Interviewer: The target is a phosphoglycerate dehydrogenase-like enzyme from Actinomycetes, possibly just one domain of it: MDSRRTADTGRKFSAGSPPVPTAGAGAGGTGNETVRERLGHASVATAPSARRPPDLVVLHAGEPPPGMDAVEKDPRVGSVRHATAAELPRALPGADALLVWDLFSDALTANWAFADRLRWVHAATAGVDHLMFEGLVDSGVVVTNSRGVFDQPMAEYVLGLVLCFAKDFPATVDLRRRRVWRHRETERIAGRHALVVGTGGIGRAVARQLRAVGMTVEGVGRVARDGDPDLGRVTASPDIHDALPRADYVILAAPLTDATRGLIDAAALGRMRATARLVNVGRGPLVVQDDLVEALRRGDLAGAALDVFETEPLPETSPLWDAPGVIVSPHMSGDAAGWRDELFRLFADNLDRFLDGREPRNVVDKRRGYVSGS

The starting design is a 74-residue minibinder: SAEELIDRILEALRRGSRSGDDWYDPFERLLDQGFSISSIFRRLMREAREQGDSPEFLDLIARAHLFDTDDEDW

Co-folded model of the target and the binder:
């Protein structure tokens, strides 16, 4: 799950905040406290003389983040200490910030007592349940995560698939392999309508990109609304049959839940235009696969681009391999090169904000365990 | 056992399964046993490292977690 939402908040944290864990506690989420108050704009003010540049610890499993040279050379940064989990007890004392680059590590939980000056923890993961222990949750330490890293790459993948259908590129590749010189007309996407199922970060990024190339969009989500800045009209998912007949492209970018399993079944497919195409970059079980095969064979829709399946790898015996108008890809819509560089850039931007006393992006509500939605 | 369920997820990932029931079933069983999402992925990463899996496979595990984050606004 990749969402690139950020919250621009800052906060202060007094020096010497004691991290004295006494017992583990579950994470919980409550209201939207401003991170500005927690990142220690005021705690910077409690240093009565020259404020020392913050010390940073980078927790990793033997491979540091890309791009650390620039951080280590930044005069606003004090020390940069690299540590494995085993080295963390020696590295944490005096640290103002911790980058958890050892994905999913719970080493901070075990070493909380050593985090005597910590004001900020940045996780290189979207999920932060490994950090939501009682000591950290009850402290003033600001936690940020890396949600949203895959929003743009996945939106690009969807746009590519839409253009593959409109420009008939699969047929062109096949004709070239057969050495056939055949002119034919293709479709424009300007003025075409997309129904984007899933109104999270990926769905919003898709909507923005499709609109940028002249398409219109509307959304399907959990809660109906009008006037959404990216999606315009949002239809609640139980009412998806009302929206499907309007779409030239149906894009599935929703999570798998009890409410979304089988959302695209025979009845839903029957509501689509015969000229419409389905794109699934969400989860395989959003679509009833046997119903899709039958709908494609009947011509109830013009094609489907599927990156996800009920069974993966797609079995060699699956009728989807031969279904008319199908593009199959092997769950690769999020596999853009440089994704670790993108994780680092988000951290580096938050570090810059931390060093300047600005509000960071992706602040976790420590009682809820995730970034509060906008 | 938890160790057996972790091995099943790793085998599914090695086959290229990232959202099929052969990935989800052992994952859900671990959640039912009280493991957190991060704990499951930490075990996956540790076991993959111990088995000498490639850096590319470790990246696959990390990306699978990023794709599984719930989104309340869907």
């Amino acid at each position: 799950m990749d969402s690139r939402r950020t919250a621009d908040t800052g906060r202060k944290f007094s020096a010497g905040s004691p991290p004295v864990p006494t017992a583990g506690a579950g994470a919980g989420g409550t209201g939207n406290e401003t991170v500005r108050e927690r990142l220690g704009h005021a705690s910077v003010a409690t240093a009565p003389s020259a404020r020392r540049p913050p010390d940073l610890v980078v927790l990793h499993a033997g491979e540091p983040p890309p791009g650390m040279d620039a951080v280590e050379k930044d005069p606003r940064v004090g020390s940069v200490r690299h540590a494995t989990a085993a080295e963390l007890p020696r590295a944490l004392p005096g640290a103002d910030a911790l980058l958890v680059w050892d994905l999913f590590s719970d080493a901070l939980t075990a070493n909380w007592a050593f985090a005597d000056r910590l004001r900020w923890v940045h996780a290189a993961t979207a999920g932060v349940d490994h950090l939501m222990f009682e000591g950290l949750v009850d402290s003033g330490v600001v936690v940020t995560n890396s949600r949203g890293v895959f929003d743009q790459p996945m939106a690009e993948y969807v746009l590519g698939l839409v253009l593959c259908f409109a420009k008939d590129f699969p047929a062109t590749v096949d004709l070239r392999r057969r050495r056939v010189w055949r002119h034919r007309e293709t479709e424009r996407i300007a003025g075409r309508h997309a129904l984007v199922v899933g109104t999270g970060g990926i769905g919003r990024a898709v909507a923005r990109q499709l609109r940028a190339v002249g398409m219109t969009v509307e959304g399907v989500g959990r809660v109906a609304r009008d006037g959404d800045p990216d999606l315009g009209r949002v239809t609640a998912s139980p009412d998806i049959h009302d929206a499907l007949p309007r779409a030239d492209y149906v894009i599935l970018a929703a999570p798998l839940t009890d409410a979304t399993r089988g959302l695209i079944d025979a009845a839903a497919l029957g509501r689509m235009r015969a000229t419409a195409r389905l794109v699934n970059v969400g989860r395989g079980p959003l679509v009833v696969q046997d119903d899709l095969v039958e709908a494609l064979r009947r011509g109830d829709l013009a094609g489907a681009a599927l990156d996800v399946f009920e069974t993966e790898p797609l079995p060699e015996t699956s009728p989807l391999w031969d279904a008319p108008g199908v593009i199959v890809s092997p769950h690769m819509s999020g596999d853009a090169a440089g994704w670790r560089d993108e994780l680092f850039r988000l951290f580096a931007d938050n570090l810059d904000r931390f060093l300047d006393g600005r509000e960071p992006r992706n602040v976790v509500d420590k009682r809820r365990g995730y970034v509060s939605g906008s | 056992s938890a160790e057996e369920l972790i091995d099943r997820i790793l085998e599914a990932l090695r086959r290229g399964s990232r959202s099929g029931d052969d990935w989800y079933d052992p994952f859900e069983r671990l959640l039912d046993q009280g493991f957190s999402i991060s704990s499951i992925f930490r075990r996956l990463m540790r076991e993959a490292r111990e088995q000498g899996d490639s850096p590319e496979f470790l990246d696959l595990i990390a990306r699978a977690h990023l794709f599984d984050t719930d989104d309340e606004d869907w």

How does it sit on the target?

Designer: It has no reliably predicted position. All structures and outcomes here come from computation, not from experiment.

Interviewer: Which way does L66->F/F67->I move affinity?

Designer: Sharply upward, by prediction, and this mutant becomes the running best. Both positions lie in the binder's fourth helix, which now has a defined seat. F66 rests against target T125, A126, S146, F150 and L343, while I67 meets target F150 and M154. An aromatic ring beside a branched aliphatic side chain plausibly suits this largely nonpolar patch, though neither mutation can be credited alone.

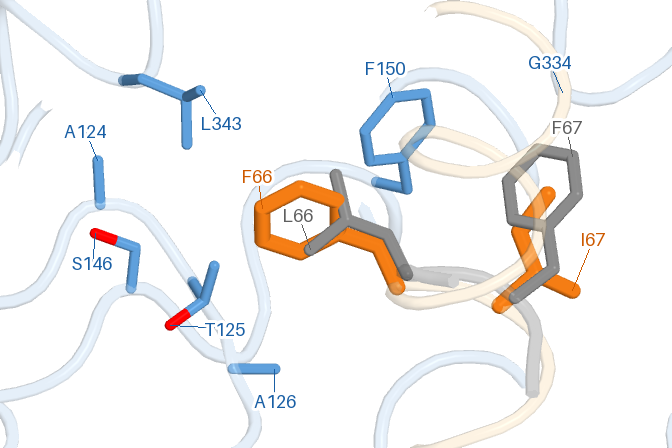
L66->F/F67->I near target T125, A126, F150 and L343, with old side chains gray, new ones orange and target residues blue. In every panel, a dashed line is a polar contact in that particular model; the description keeps to bonds found in a majority of the models.

Interviewer: Rate D68->Q as a change to binding.

Designer: Predicted to be beneficial, so it carries forward. In the fourth helix, a salt bridge to target R283 becomes a hydrogen bond, and binder D70 loses its packing against target G201. Those contacts do not explain the gain, but a neutral amide evidently serves here.

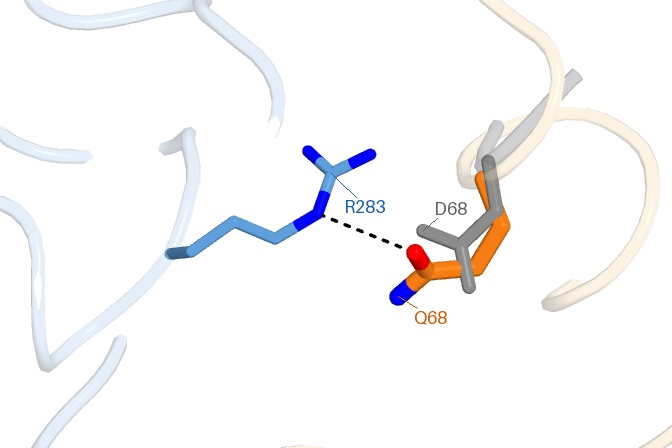
D68->Q beside target R283.

Interviewer: Would H65->Y hurt the binder's grip?

Designer: Yes, it is expected to weaken it greatly, so histidine stays. H65, also in the fourth helix, lies against target F104 and A126 and hydrogen-bonds to the backbone of A126 and G127. Tyrosine touches target F104 and T125 and keeps only the G127 bond. Binder S19, S38 and S39 also lose contacts, suggesting that the larger ring disturbs the surrounding fit.

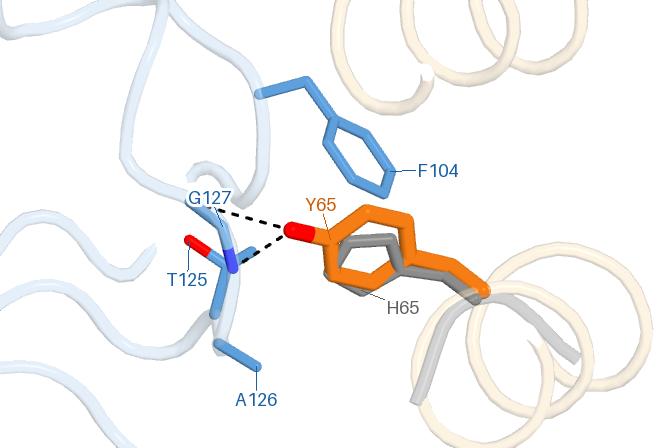
H65->Y with target F104, T125, A126 and G127.

Interviewer: Is D21->T/H65->Y a gain or a loss?

Designer: A large predicted loss, and it is dropped. In the second helix, T21 gives up the aspartate's salt bridge to target R261, though it adds a hydrogen bond to the backbone of target E310. Y65 again loses its bond to target A126, and binder R49 loses a salt bridge to target D102. Tyrosine is very costly alone, so the threonine's share is unclear.

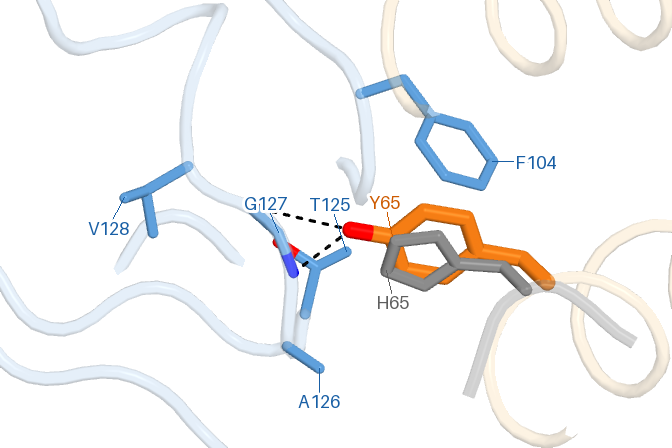
H65->Y near target F104 and the stretch from T125 to V128.

Interviewer: Where does S38->G/F41->L/R63->E send affinity?

Designer: Steeply downward in the prediction, with no dependable placement left. In the running best's third helix, S38 touches target G127 and D129, and F41 touches target F104. R63, in the fourth, lies against target F150 and W339 and pairs with D335. Glutamate would probably repel that aspartate, but the two smaller side chains could also cost packing.

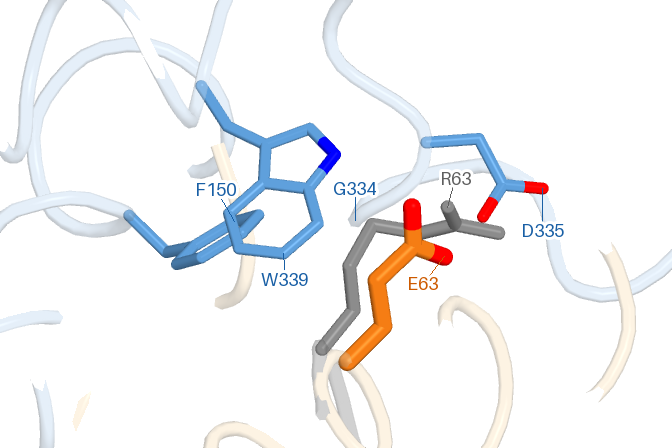
R63->E laid onto the earlier design's pose, near target F150, D335 and W339.

Interviewer: How do you rate R18->M/E28->Q/S38->V?

Designer: Most likely harmful to modelled binding, so it is set aside. In a binder loop, M18 still touches target H331 but loses the arginine's bond to that residue's backbone and its salt bridge to target D335. In the second helix, Q28 loses the salt bridge to target R261. V38 gains contact with target F104 and H130, yet the lost charge pairs may outweigh that.

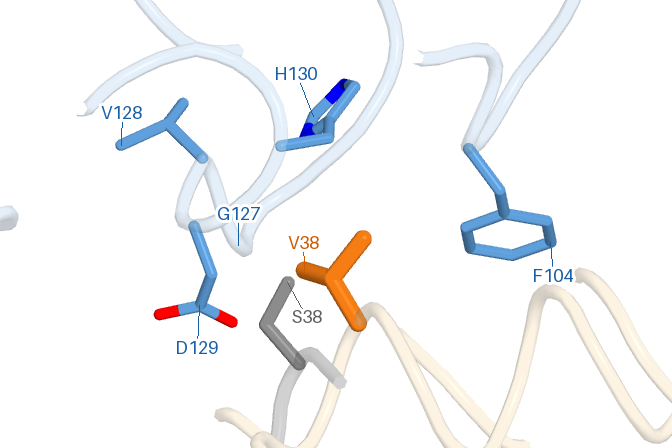
S38->V near target F104, G127, D129 and H130.

Interviewer: Would E28->Y weaken the hold?

Designer: No, predicted binding stays about level, and the running best keeps glutamate. Tyrosine trades the salt bridge to target R261 for packing against target L256 and a hydrogen bond to its backbone. Binder D73 and W74 also pick up contacts. The exchange seems roughly even, so that salt bridge looks replaceable.

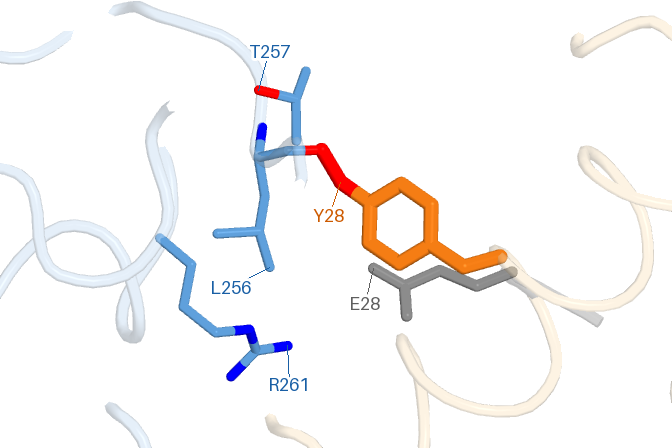
E28->Y with target L256, T257 and R261.

Interviewer: Is R42->K/D59->F/D70->E a gain or a loss for binding?

Designer: A heavy computed loss. The binder's placement becomes uncertain, and none of these is kept. R42, in the third helix, touches target F104 and H130 and pairs with D106. In the fourth, D59 touches target W339 and pairs with R340, while D70 hydrogen-bonds to the backbone of target G201 and I202. Phenylalanine cannot form a salt bridge, and the other two mutations keep their charge but alter shape or reach. Any could be responsible.

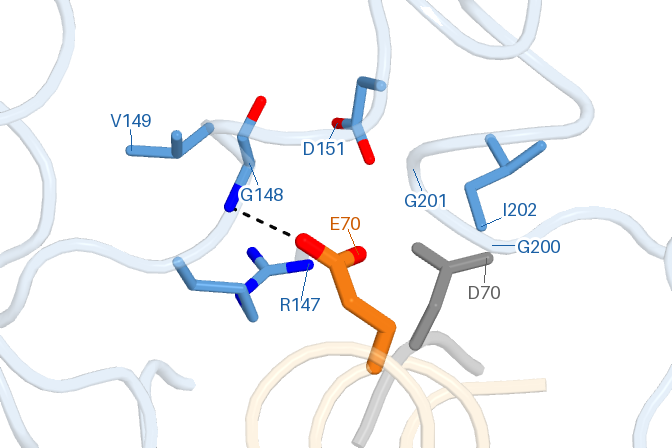
D70->E near target R147, D151, G200, G201 and I202.

Interviewer: Which way does Y24->D/P26->A/M45->Y shift affinity?

Designer: Upward, by prediction, making this the running best. In the second helix, D24 still touches target L256 and turns the tyrosine's hydrogen bond with target R283 into a salt bridge. Position 26 has no lasting target contact either way, though alanine generally suits a helix better than proline. In the third helix, Y45 reaches target L103 as well as the F104 that methionine touches. The binder's loop contacts around R18 and S19 also rearrange. Charge pairing, helix stability and broader packing could each contribute.

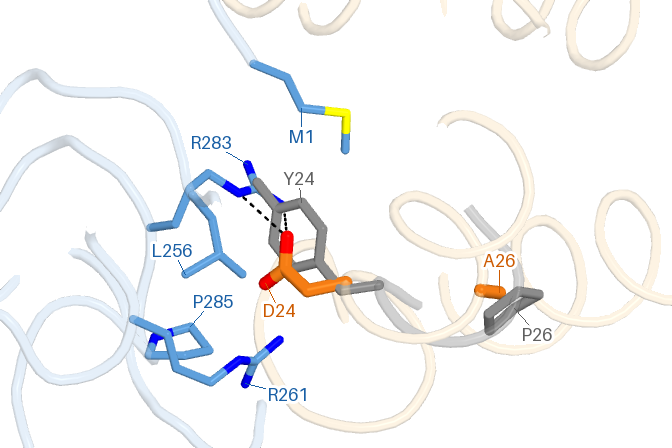
Y24->D/P26->A with target L256, R261, R283 and P285.

Interviewer: Rate H65->Y on this running best.

Designer: Very harmful to predicted binding, so histidine remains. This time tyrosine keeps both bonds to the backbone of target A126 and G127, so losing one cannot be the general explanation. Binder S38 again leaves target G127, and binder D70 loses contacts with target G200 and G201. I infer that the extra bulk is paid for elsewhere.

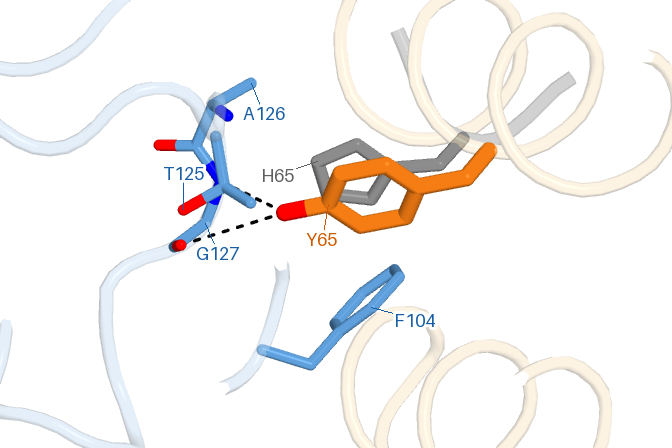
H65->Y beside target F104, T125, A126 and G127.

Interviewer: Would R63->Q hurt the grip?

Designer: Yes, severely in the prediction, which no longer settles on a pose. Arginine stays. Its long side chain lies against target F150 and W339 while its charge pairs with target D335, and the shorter, neutral glutamine probably cannot do both jobs. This single mutation shows that losing R63 is enough to undo the modelled complex.

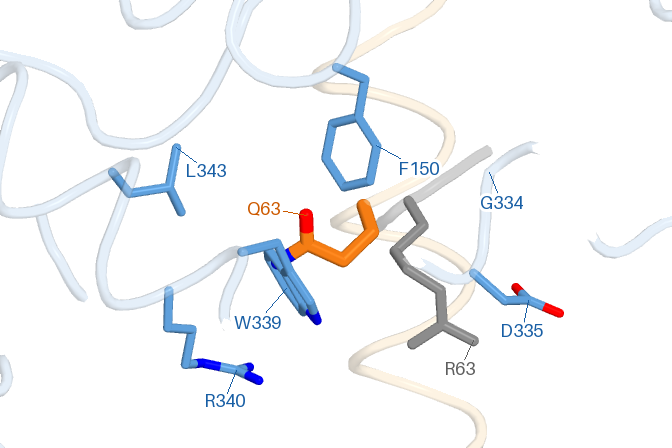
R63->Q laid onto the earlier design's pose, near target F150, D335 and W339.

Interviewer: Does S38->D/R46->Q/R63->I count as a gain or a loss?

Designer: A large predicted loss, again without a trustworthy pose, and it is discarded. Before the mutations, S38 touches target G127, and R46, also in the third helix, only grazes target D106. Isoleucine at 63 offers nonpolar surface but no charge for target D335. Losing that arginine could account for the result, though the other mutations may add to it.

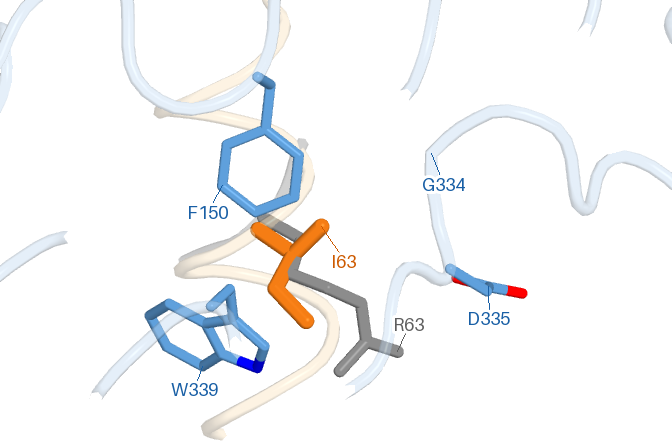
R63->I laid onto the earlier design's pose, with target F150, G334, D335 and W339.

Interviewer: In which direction does S38->D/H65->Y take affinity?

Designer: Downward, by prediction, so the running best stands. Y65 keeps the histidine's contacts, and D38 still touches target G127 while adding a hydrogen bond to the backbone of target D129. However, it also brings a negative charge close to D129, and the whole binder shifts. Repulsion and bulk may both matter, although the drop is smaller than with tyrosine alone.

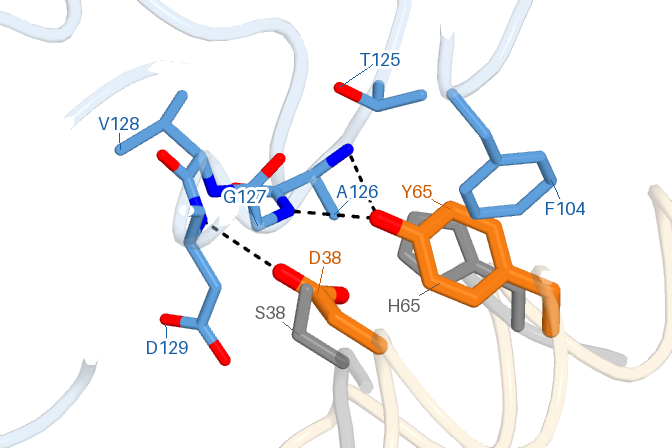
S38->D/H65->Y near target F104, A126, G127 and D129.

Interviewer: Which design is best overall?

Designer: The one carrying Y24->D/P26->A/M45->Y/L66->F/F67->I/D68->Q: SAEELIDRILEALRRGSRSGDDWDDAFERLLDQGFSISSIFRRLYREAREQGDSPEFLDLIARAHFIQTDDEDW

Its predicted binding is far better than the starting design's, and its interface is confidently modelled.

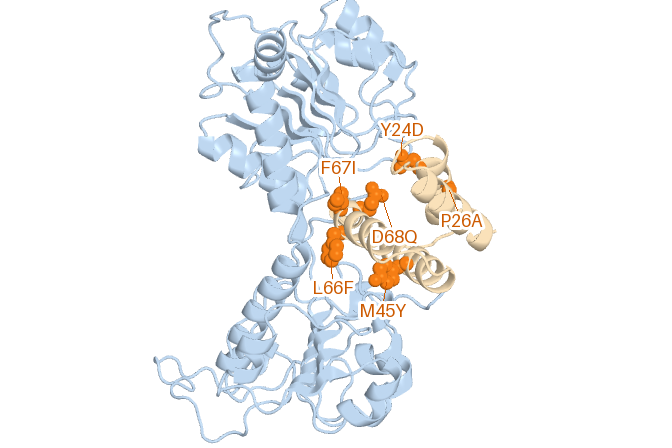
The final complex, with the target pale blue, the binder pale orange and side chains that differ from the start as orange spheres.

Interviewer: What does this target want from a binder?

Designer: The predictions favor a fourth helix that presents the nonpolar pair F66 and I67 around target F150, with arginine at 63 between target D335 and W339. They favor histidine at 65 against the backbone of target A126 and G127, and glutamine over aspartate at 68.

Around that core, the favored design pairs binder R18, D24, R49 and D59 with target D335, R283, D102 and R340, respectively. Binder R42 and Y45 cover target F104, and binder W74 nestles near target R222 and P255, though none of these supporting residues is tested alone. Position 28 accepts glutamate or tyrosine.

The predictions argue most clearly against replacing R63 or putting tyrosine at 65. More tentatively, they disfavor stripping several salt bridges at once or placing an acid beside target D129.